The target is a DUF1722 domain-containing protein from Enterococcus.

Target sequence: MPVDESLKVFQLSWAYHKYWVMLHSQQAYEEIRHLAKGNKWNLEKQRRYEAILMECQQVRPTRGSIINTALHIWGYFKKEATIEEKKEFFALLEPQEIELNKVLDKLEKLSSKYKNRYLIDSKIFEKNSR

Starting nanobody, numbered sequentially along the chain: QVQLVESGGGLVQAGDSLRLSCAASGRTDDLPFSGWFRQALGKEREFVAVIIWKGGITYYTDSVKGRFTISRDNAKNTVYLQMNSLKPEDTAVYYCARTSSIFSIVFNSPLAYIYWGQGTQVTVSS

Predicted structure:
């Protein structure tokens, strides 16, 4: 059967927000994944999805959430990245206090270099969303 | 303030093509979503297409898929709607709209968009 248009709208929205949500809350990330399962997208799921996104705005990233999210995004480049790019990326994760903007700027540059449109268009790389 | 100015509308025959333009002036670096909407006489404003500026990801309402193409030119701060194989039911006022990532959760809703153009009429006769 054809995919419901509201489900397709959610799927694009989720692809845009996914790594931003992961950065802020693994619990929120997992809850949205569970909402996305099932037969049909409906108003109740839409309202819950929107509420989760608003709640994420209030949760600060931790060192653990930064590393987890950075490694998931890095996975897109693992096969193509140069030895130098790998060294530079992992060096950014070593400090006890990670400079989030430097990590995200590096990953954004890799996304542009390797032409990953979905990462380029992700909320996580927008300066105002961090 | 951001201003959006549409151009390129007109009267055409079924099967013809038109290209709409929407030039933005003002500061748009925090407005990564641009969309096209249309409103036929006596109907509510409906979603046509959206583009995310940085990477160019697009989405279209089903009735225009394969016929319409949204695109952008970053240097000119302009978004386009190429409309091919026009049908009488495409007759409407076409609006461009632009919004920030804060409001983009429901990108196919007119309520998600902060800035709107004045509209340009497209009329398709048989």
């Amino acid at each position: 059967m054809p995919v419901d248009e509201s489900l397709k709208v959610f799927q694009l929205s989720w692809a845009y927000h996914k790594y931003w949500v992961m950065l802020h809350s693994q619990q929120a990330y997992e809850e949205i994944r569970h909402l996305a399962k099932g037969n049909k997208w409906n108003l109740e799921k839409q309202r819950r999805y929107e509420a989760i996104l608003m709640e994420c705005q209030q949760v600060r990233p931790t060192r653990g959430s930064i590393i987890n999210t950075a490694l998931h995004i890095w996975g897109y480049f693992k096969k193509e990245a140069t030895i130098e790019e790998k060294k530079e990326f992992f060096a950014l994760l070593e400090p006890q206090e990670i400079e989030l903007n430097k990590v995200l700027d590096k990953l954004e540059k890799l996304s542009s270099k390797y032409k990953n449109r979905y990462l380029i268009d992700s909320k996580i790389f927008e300066k105002n969303s961090r | 303030q951001v201003q959006l100015v549409e151009s390129g509308g007109g009267l055409v025959q079924a099967g013809d093509s038109l290209r709409l333009s929407c030039a933005a002036s003002g500061r748009t670096d925090d407005l990564p979503f641009s969309g096209w909407f249309r409103q036929a006489l006596g109907k509510e404003r409906e979603f046509v297409a959206v583009i995310i500026w940085k990477g160019g990801i697009t989405y279209y309402t089903d009735s225009v898929k394969g016929r319409f193409t949204i695109s952008r030119d970053n240097a000119k701060n302009t978004v386009y709607l190429q409309m091919n194989s026009l049908k009488p039911e495409d007759t409407a006022v076409y609006y461009c709209a632009r919004t920030s990532s804060i409001f983009s959760i429901v990108f196919n809703s007119p309520l998600a968009y902060i800035y709107w153009g004045q509209g340009t009429q497209v009329t398709v006769s048989s």

All structures here are computed rather than measured, so every effect on binding is a prediction.

## Variant 1: Lys54

The substitution p.Lys54Phe replaces a CDR2 lysine that forms a salt bridge with target Glu108. It is predicted to impair binding severely, and no reliable pose emerges. Phenylalanine cannot pair with a carboxylate, so losing the positive charge is a likely cause. The starting design remains the baseline.

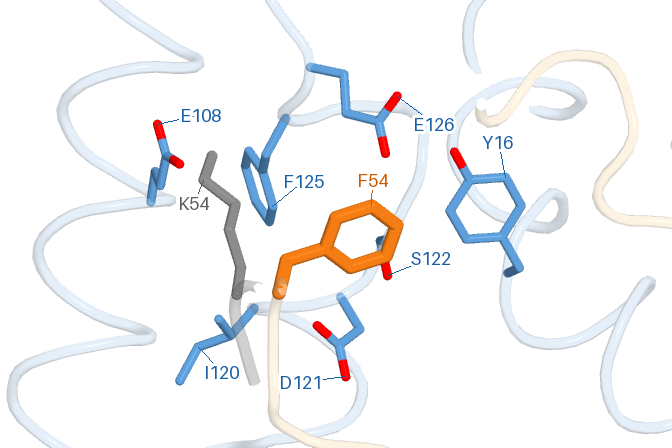
p.Lys54Phe laid onto the baseline pose near target Glu108, Ile120 and Asp121, with the old side chain gray, the new one orange and target residues blue. Each close-up shows one of several predicted models, with close polar atoms joined by dashes; only those that persist from model to model count as bonds in the text.

## Variant 2: Asp30 and Phe107

In p.Asp30Gly/p.Phe107Leu, the CDR1 aspartate only grazes target Asn128, while the CDR3 phenylalanine rests against target Val9 and Leu12. The modelled interface deteriorates sharply, leaving the placement uncertain. Leucine may cover that hydrophobic patch less well, or glycine may loosen CDR1. Neither is kept.

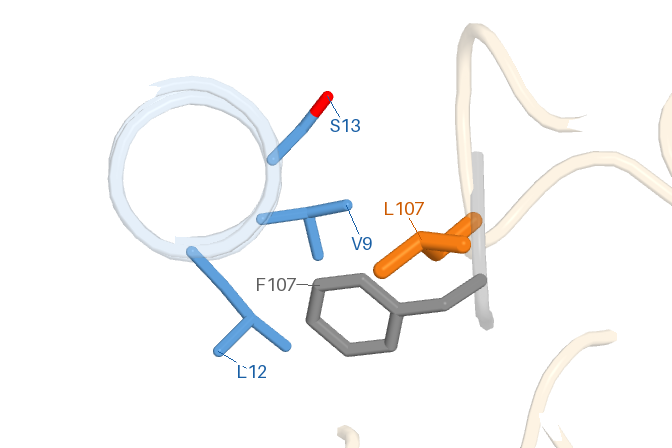
p.Phe107Leu beside target Val9, Leu12 and Ser13.

## Variant 3: Asp30, Ser101 and Asn108

Next comes p.Asp30Glu/p.Ser101Tyr/p.Asn108Asp. Asp30 skims target Asn128, and Asn108 in CDR3 touches target Val9. Ser101, also in CDR3, lies against target Tyr16 and hydrogen-bonds to Glu126 and, through a backbone bond, Lys123. The set is predicted to impair binding greatly and is dropped. With no dependable pose, crowding by tyrosine is only one possible explanation.

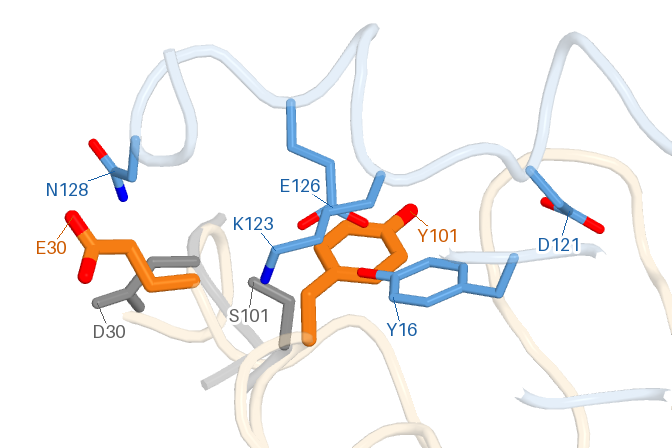
p.Ser101Tyr and p.Asp30Glu laid onto the baseline pose near target Tyr16, Lys123, Glu126 and Asn128.

## Variant 4: Gly56

With p.Gly56Trp, the change falls on a CDR2 glycine that makes backbone hydrogen bonds with target Arg117 and Asp121. The modelled interface deteriorates badly, and no convincing complex forms. The loop probably needs glycine's flexibility or small size to approach this closely, so Gly56 stays.

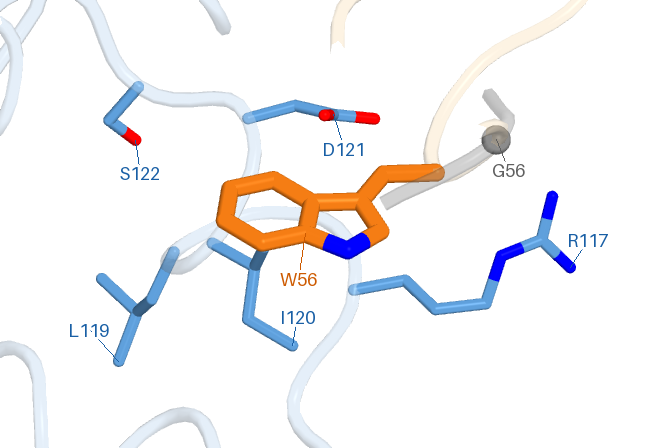
p.Gly56Trp laid onto the baseline pose near target Arg117, Ile120 and Asp121.

## Variant 5: Thr58, Ser101 and Asn108

The variant p.Thr58Glu/p.Ser101Asn/p.Asn108Arg alters a CDR2 threonine with no consistent contact, the serine beside target Tyr16, Lys123 and Glu126, and the asparagine on target Val9. It is predicted to impair binding heavily, and the baseline holds. No trustworthy pose shows whether the new charges or the larger residue at 101 are responsible.

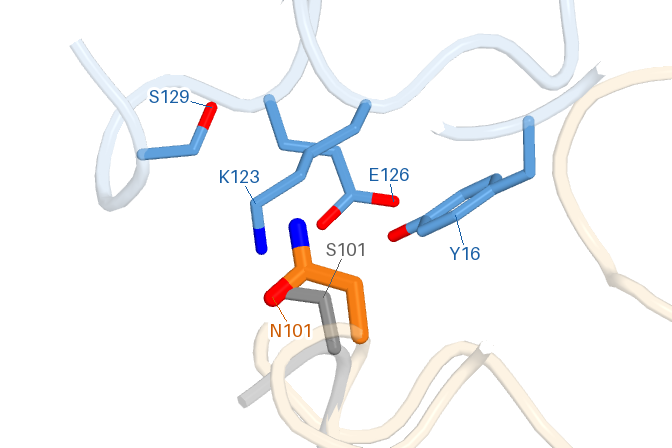
p.Ser101Asn laid onto the baseline pose near target Tyr16, Lys123 and Glu126.

## Variant 6: Val106

In CDR3, p.Val106Leu lengthens a side chain that only brushes target Gln46 and Glu50. The modelled interface improves. Leucine now settles against target Gln46, suggesting that its extra reach closes a small gap without adding charge. This variant becomes the baseline.

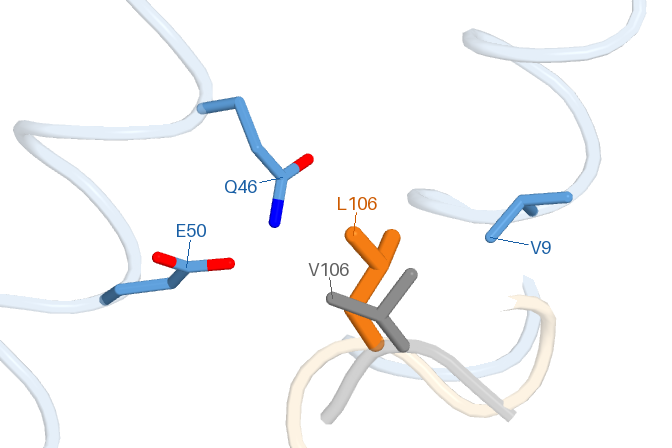
p.Val106Leu beside target Val9, Gln46 and Glu50.

## Variant 7: Phe33 and Ile52

The pair p.Phe33Ile/p.Ile52Thr shrinks a CDR1 residue lying on target Tyr16 and a CDR2 residue lying on target Asp121. It is predicted to impair binding substantially, and the pose is unresolved. The smaller side chains may give up packing that nothing here replaces. The baseline is unchanged.

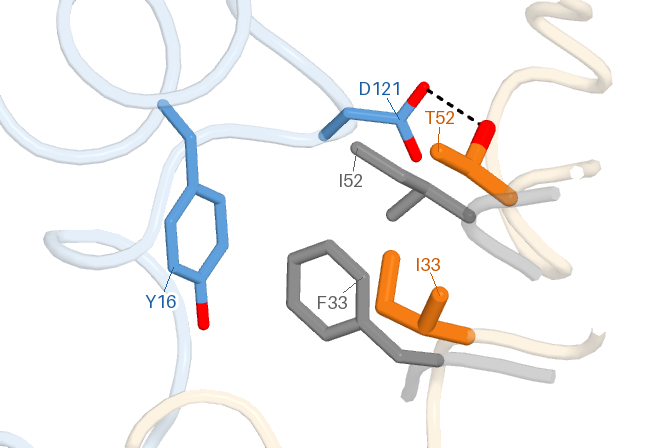
p.Ile52Thr and p.Phe33Ile beside target Tyr16 and Asp121.

## Variant 8: Phe33, Ile52 and Trp53

In p.Phe33Ile/p.Ile52Thr/p.Trp53Arg, the same pair is joined by a substitution at a CDR2 tryptophan that hardly reaches target Asp121. The modelled interface improves greatly, and all three enter the baseline.

Arg53 forms a salt bridge with target Glu126, Thr52 hydrogen-bonds to target Asp121, and Ile33 still meets target Tyr16. Binder Lys54 gains packing and a backbone hydrogen bond with Asp121, and binder Asp30 settles on target Asn128, while binder residues 55 to 57 release target Arg117. Only Arg53 distinguishes this variant from the previous one, so it makes the difference in this background, probably by complementing the acidic patch. Whether it needs the other two substitutions is untested.

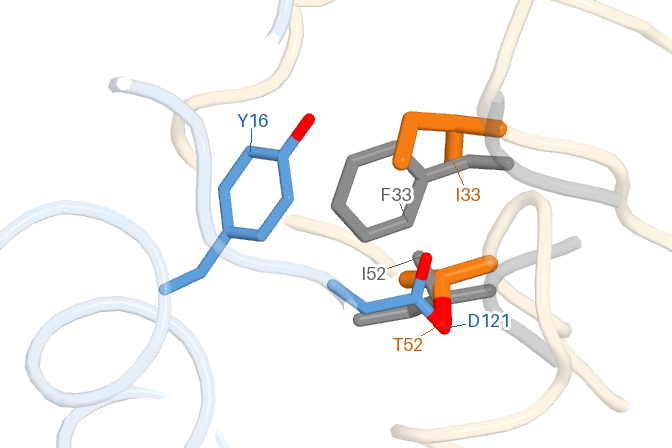
p.Ile52Thr and p.Phe33Ile in the triple variant, beside target Tyr16 and Asp121.

## Variant 9: Ser100 and Ile105

Both parts of p.Ser100Leu/p.Ile105Val lie in CDR3. Ser100 grazes target Asn128, while Ile105 leans on target Glu50 and Leu53 and makes a backbone hydrogen bond with Ser13. The pair is predicted to impair binding and is set aside. Val105 keeps those contacts and adds target Tyr49, but Leu100 finds no lasting partner and binder Ser101 leaves target Tyr16. These modest changes do not clearly explain the result.

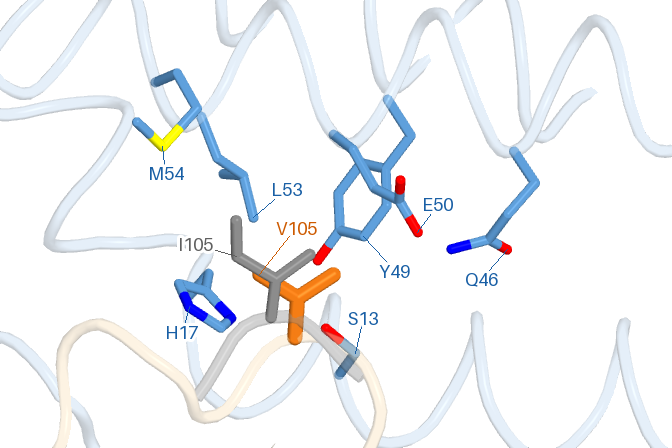
p.Ile105Val among target Ser13, Tyr49, Glu50 and Leu53.

## Variant 10: Arg53 and Ser101

The variant p.Arg53Tyr/p.Ser101Asp replaces the arginine paired with target Glu126 and the serine that now nestles among target Tyr16, Lys123 and Glu126, hydrogen-bonding to Lys123 and Asn128. The modelled interface deteriorates drastically, with no credible pose. Removing a positive charge and adding a negative one near Glu126 could both contribute. The baseline stands.

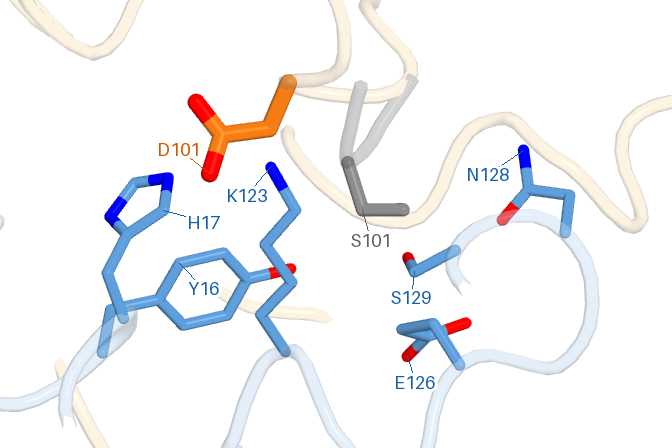
p.Ser101Asp laid onto the baseline pose near target Tyr16, Lys123, Glu126 and Asn128.

## Variant 11: Pro32, Gly55 and Ser101

In p.Pro32Lys/p.Gly55Glu/p.Ser101Asp, the CDR1 proline and Ser101 both contact target Glu126, and the CDR2 glycine makes a backbone hydrogen bond with target Asp121. The combination is predicted to impair binding severely and is discarded. No firm pose is found, though acidic side chains beside Asp121 and Glu126 would plausibly be repelled.

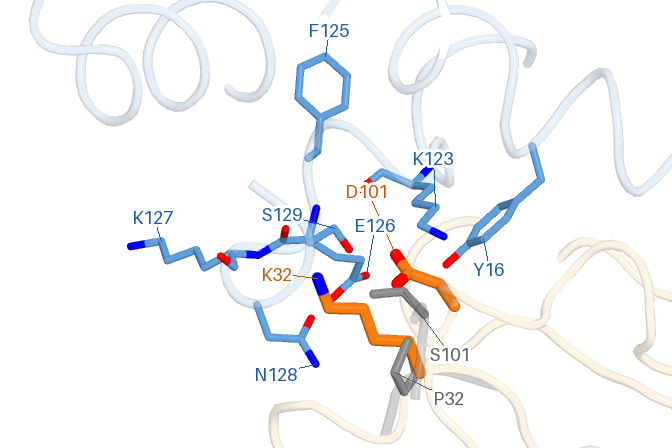
p.Ser101Asp and p.Pro32Lys laid onto the baseline pose near target Tyr16, Lys123 and Glu126.

## Variant 12: Pro32 and Ser101

Those two neighbours of target Glu126 change again in p.Pro32His/p.Ser101Glu. The modelled interface deteriorates sharply. His32 touches and hydrogen-bonds to Glu126, and binder Ile105 gains target Tyr49, but Glu101 holds no stable contact. Binder Ile33 and Asp30 also lose target Tyr16 and Asn128, respectively. The new bond apparently cannot offset these losses, and neither substitution is kept.

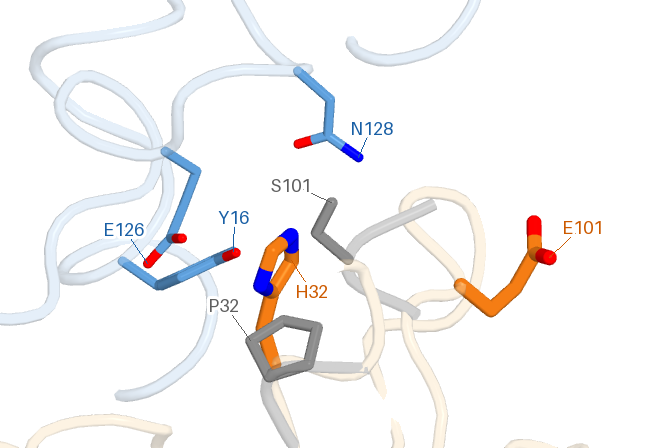
p.Ser101Glu and p.Pro32His near target Tyr16, Glu126 and Asn128, with the old binder laid onto the new pose.

## Variant 13: Asp30, Ile57 and Asn108

The set p.Asp30Tyr/p.Ile57Val/p.Asn108Tyr changes the residues resting on target Asn128, on Leu12 and Tyr16, and on Val9, respectively. It is predicted to impair binding greatly, so the baseline stays.

Tyr30 retains target Asn128 and Tyr108 extends to target Met1, but the shorter Val57 in CDR2 loses target Tyr16. Binder Ser101 and Ile105 lose their backbone hydrogen bonds with target Lys123 and Ser13, although Ser101 bonds to Lys123 another way. Gains near the target's N-terminus seem not to repay a looser centre.

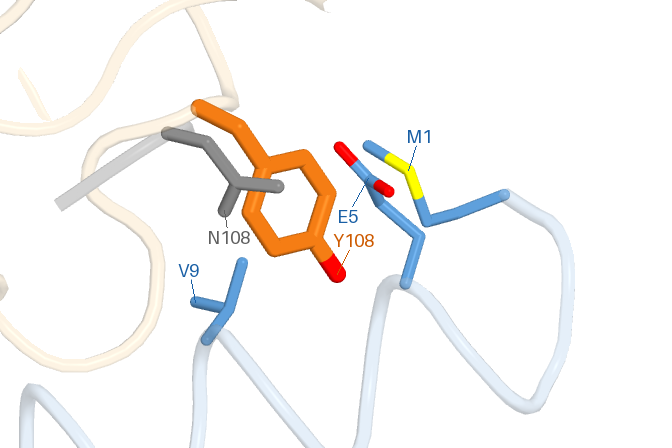
p.Asn108Tyr beside target Met1, Glu5 and Val9.

## Variant 14: Ser101

On its own, p.Ser101Asn enlarges the serine held among target Tyr16, Lys123, Glu126 and Asn128. The modelled interface deteriorates. Asparagine only skims target Lys123 and Ser129, even as binder Phe103 and Leu106 pick up target Gln57 and Val9. Since asparagine is also neutral and polar, the site probably selects for small size. Ser101 stays.

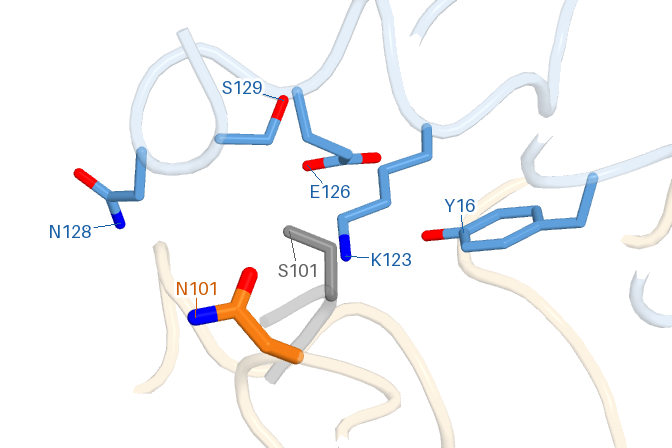
p.Ser101Asn near target Tyr16, Lys123, Glu126, Asn128 and Ser129.

## Variant 15: Ile105, Leu106 and Phe107

The variant p.Ile105Lys/p.Leu106Phe/p.Phe107Leu rewrites a hydrophobic stretch of CDR3. In the baseline, Ile105 engages target Ser13, Glu50 and Leu53, Leu106 lightly touches target Val9, Gln46 and Glu50, and Phe107 covers target Leu12, Ser13 and Tyr16. The change is predicted to impair binding heavily and is not retained.

The pose shifts, leaving Lys105 and Leu107 with glancing contacts and Phe106 with none that persist. Binder Ser101 loses its packing on target Tyr16 and its backbone bond with Lys123. This stretch likely anchors the loop through close nonpolar fit.

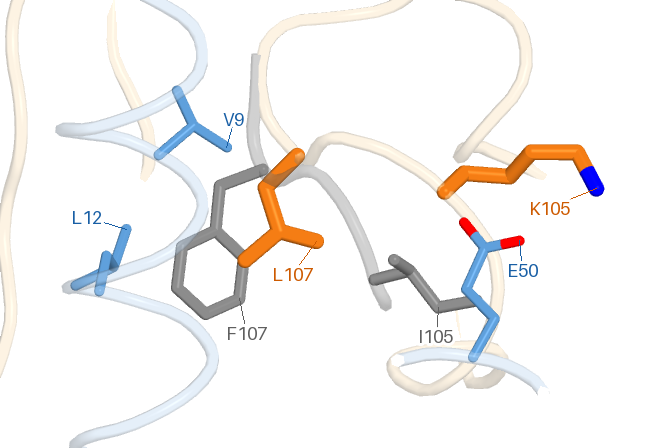
p.Ile105Lys and p.Phe107Leu near target Val9, Leu12 and Glu50, with the old binder laid onto the new pose.

## Variant 16: Lys54 and Ser104

In p.Lys54Arg/p.Ser104Ala, the lysine pairs with target Glu108 and contacts Ile120 and Asp121, while the CDR3 serine brushes target Ser13, Tyr16 and His17. The pair is predicted to improve binding and becomes the baseline.

Arg54 keeps the salt bridge, the Ile120 contact and the backbone bond with Asp121, and Ala104 only grazes His17. Binder Leu106 gains target Val9 and binder Asn108 hydrogen-bonds to target Glu5, while packing on target Asp121, Lys123 and Asn128 lessens. Keeping the charge probably makes arginine acceptable, but neither substitution can be credited alone.

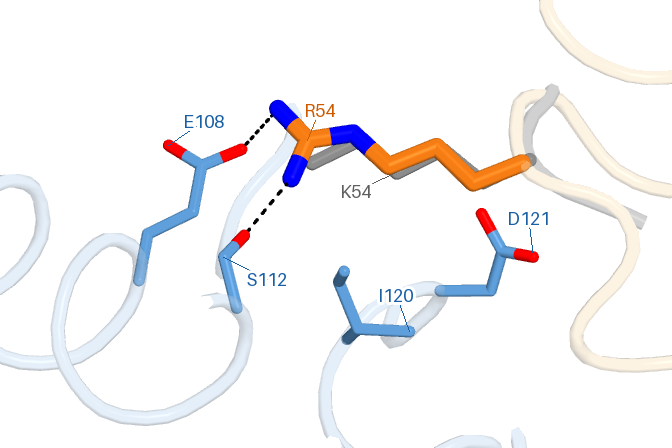
p.Lys54Arg beside target Glu108, Ile120 and Asp121.

## The resulting design

The best design carries p.Phe33Ile/p.Ile52Thr/p.Trp53Arg/p.Lys54Arg/p.Ser104Ala/p.Val106Leu. Its interface is modelled with confidence, and it is predicted to improve binding greatly over the start.

Final sequence: QVQLVESGGGLVQAGDSLRLSCAASGRTDDLPISGWFRQALGKEREFVAVITRRGGITYYTDSVKGRFTISRDNAKNTVYLQMNSLKPEDTAVYYCARTSSIFAILFNSPLAYIYWGQGTQVTVSS

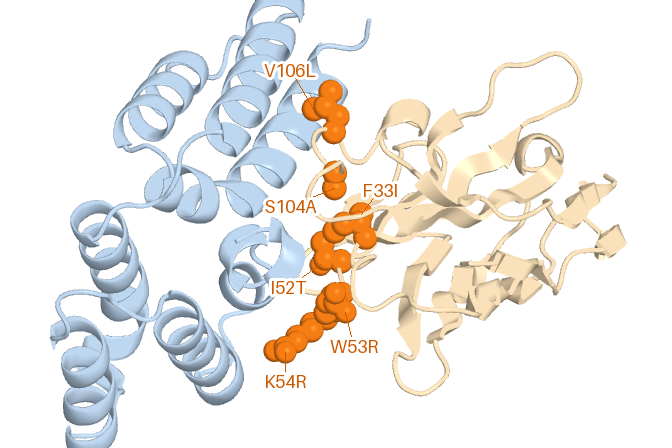
The whole final complex, with the target pale blue, the binder pale orange and side chains that differ from the start as orange spheres.

## What this target wants

The predictions favor positive side chains at binder positions 53 and 54, facing target Glu126 and Glu108. Next to them, Thr52, Gly55 and Gly56 hydrogen-bond to target Asp121, with the glycines allowing a close backbone approach. Position 101 suits a small polar serine beside target Tyr16, Lys123 and Glu126, and every variant that enlarges it fares worse.

Across the target's helices, the models favor well-fitted hydrophobic side chains. Binder Ile33, Ile57, Tyr59 and Phe107 cover the strip of target Val9, Leu12 and Tyr16. Binder Ile105 sits against target Tyr49, Glu50 and Leu53, and Leu106 reaches target Val9 and Gln46.

The predictions argue against bulk at 56 or 101, an uncharged aromatic at 54, new acidic residues near target Asp121 and Glu126, and shorter side chains at 57, 105 or 107. The last two warnings are less certain, because those substitutions appear only in combination with others.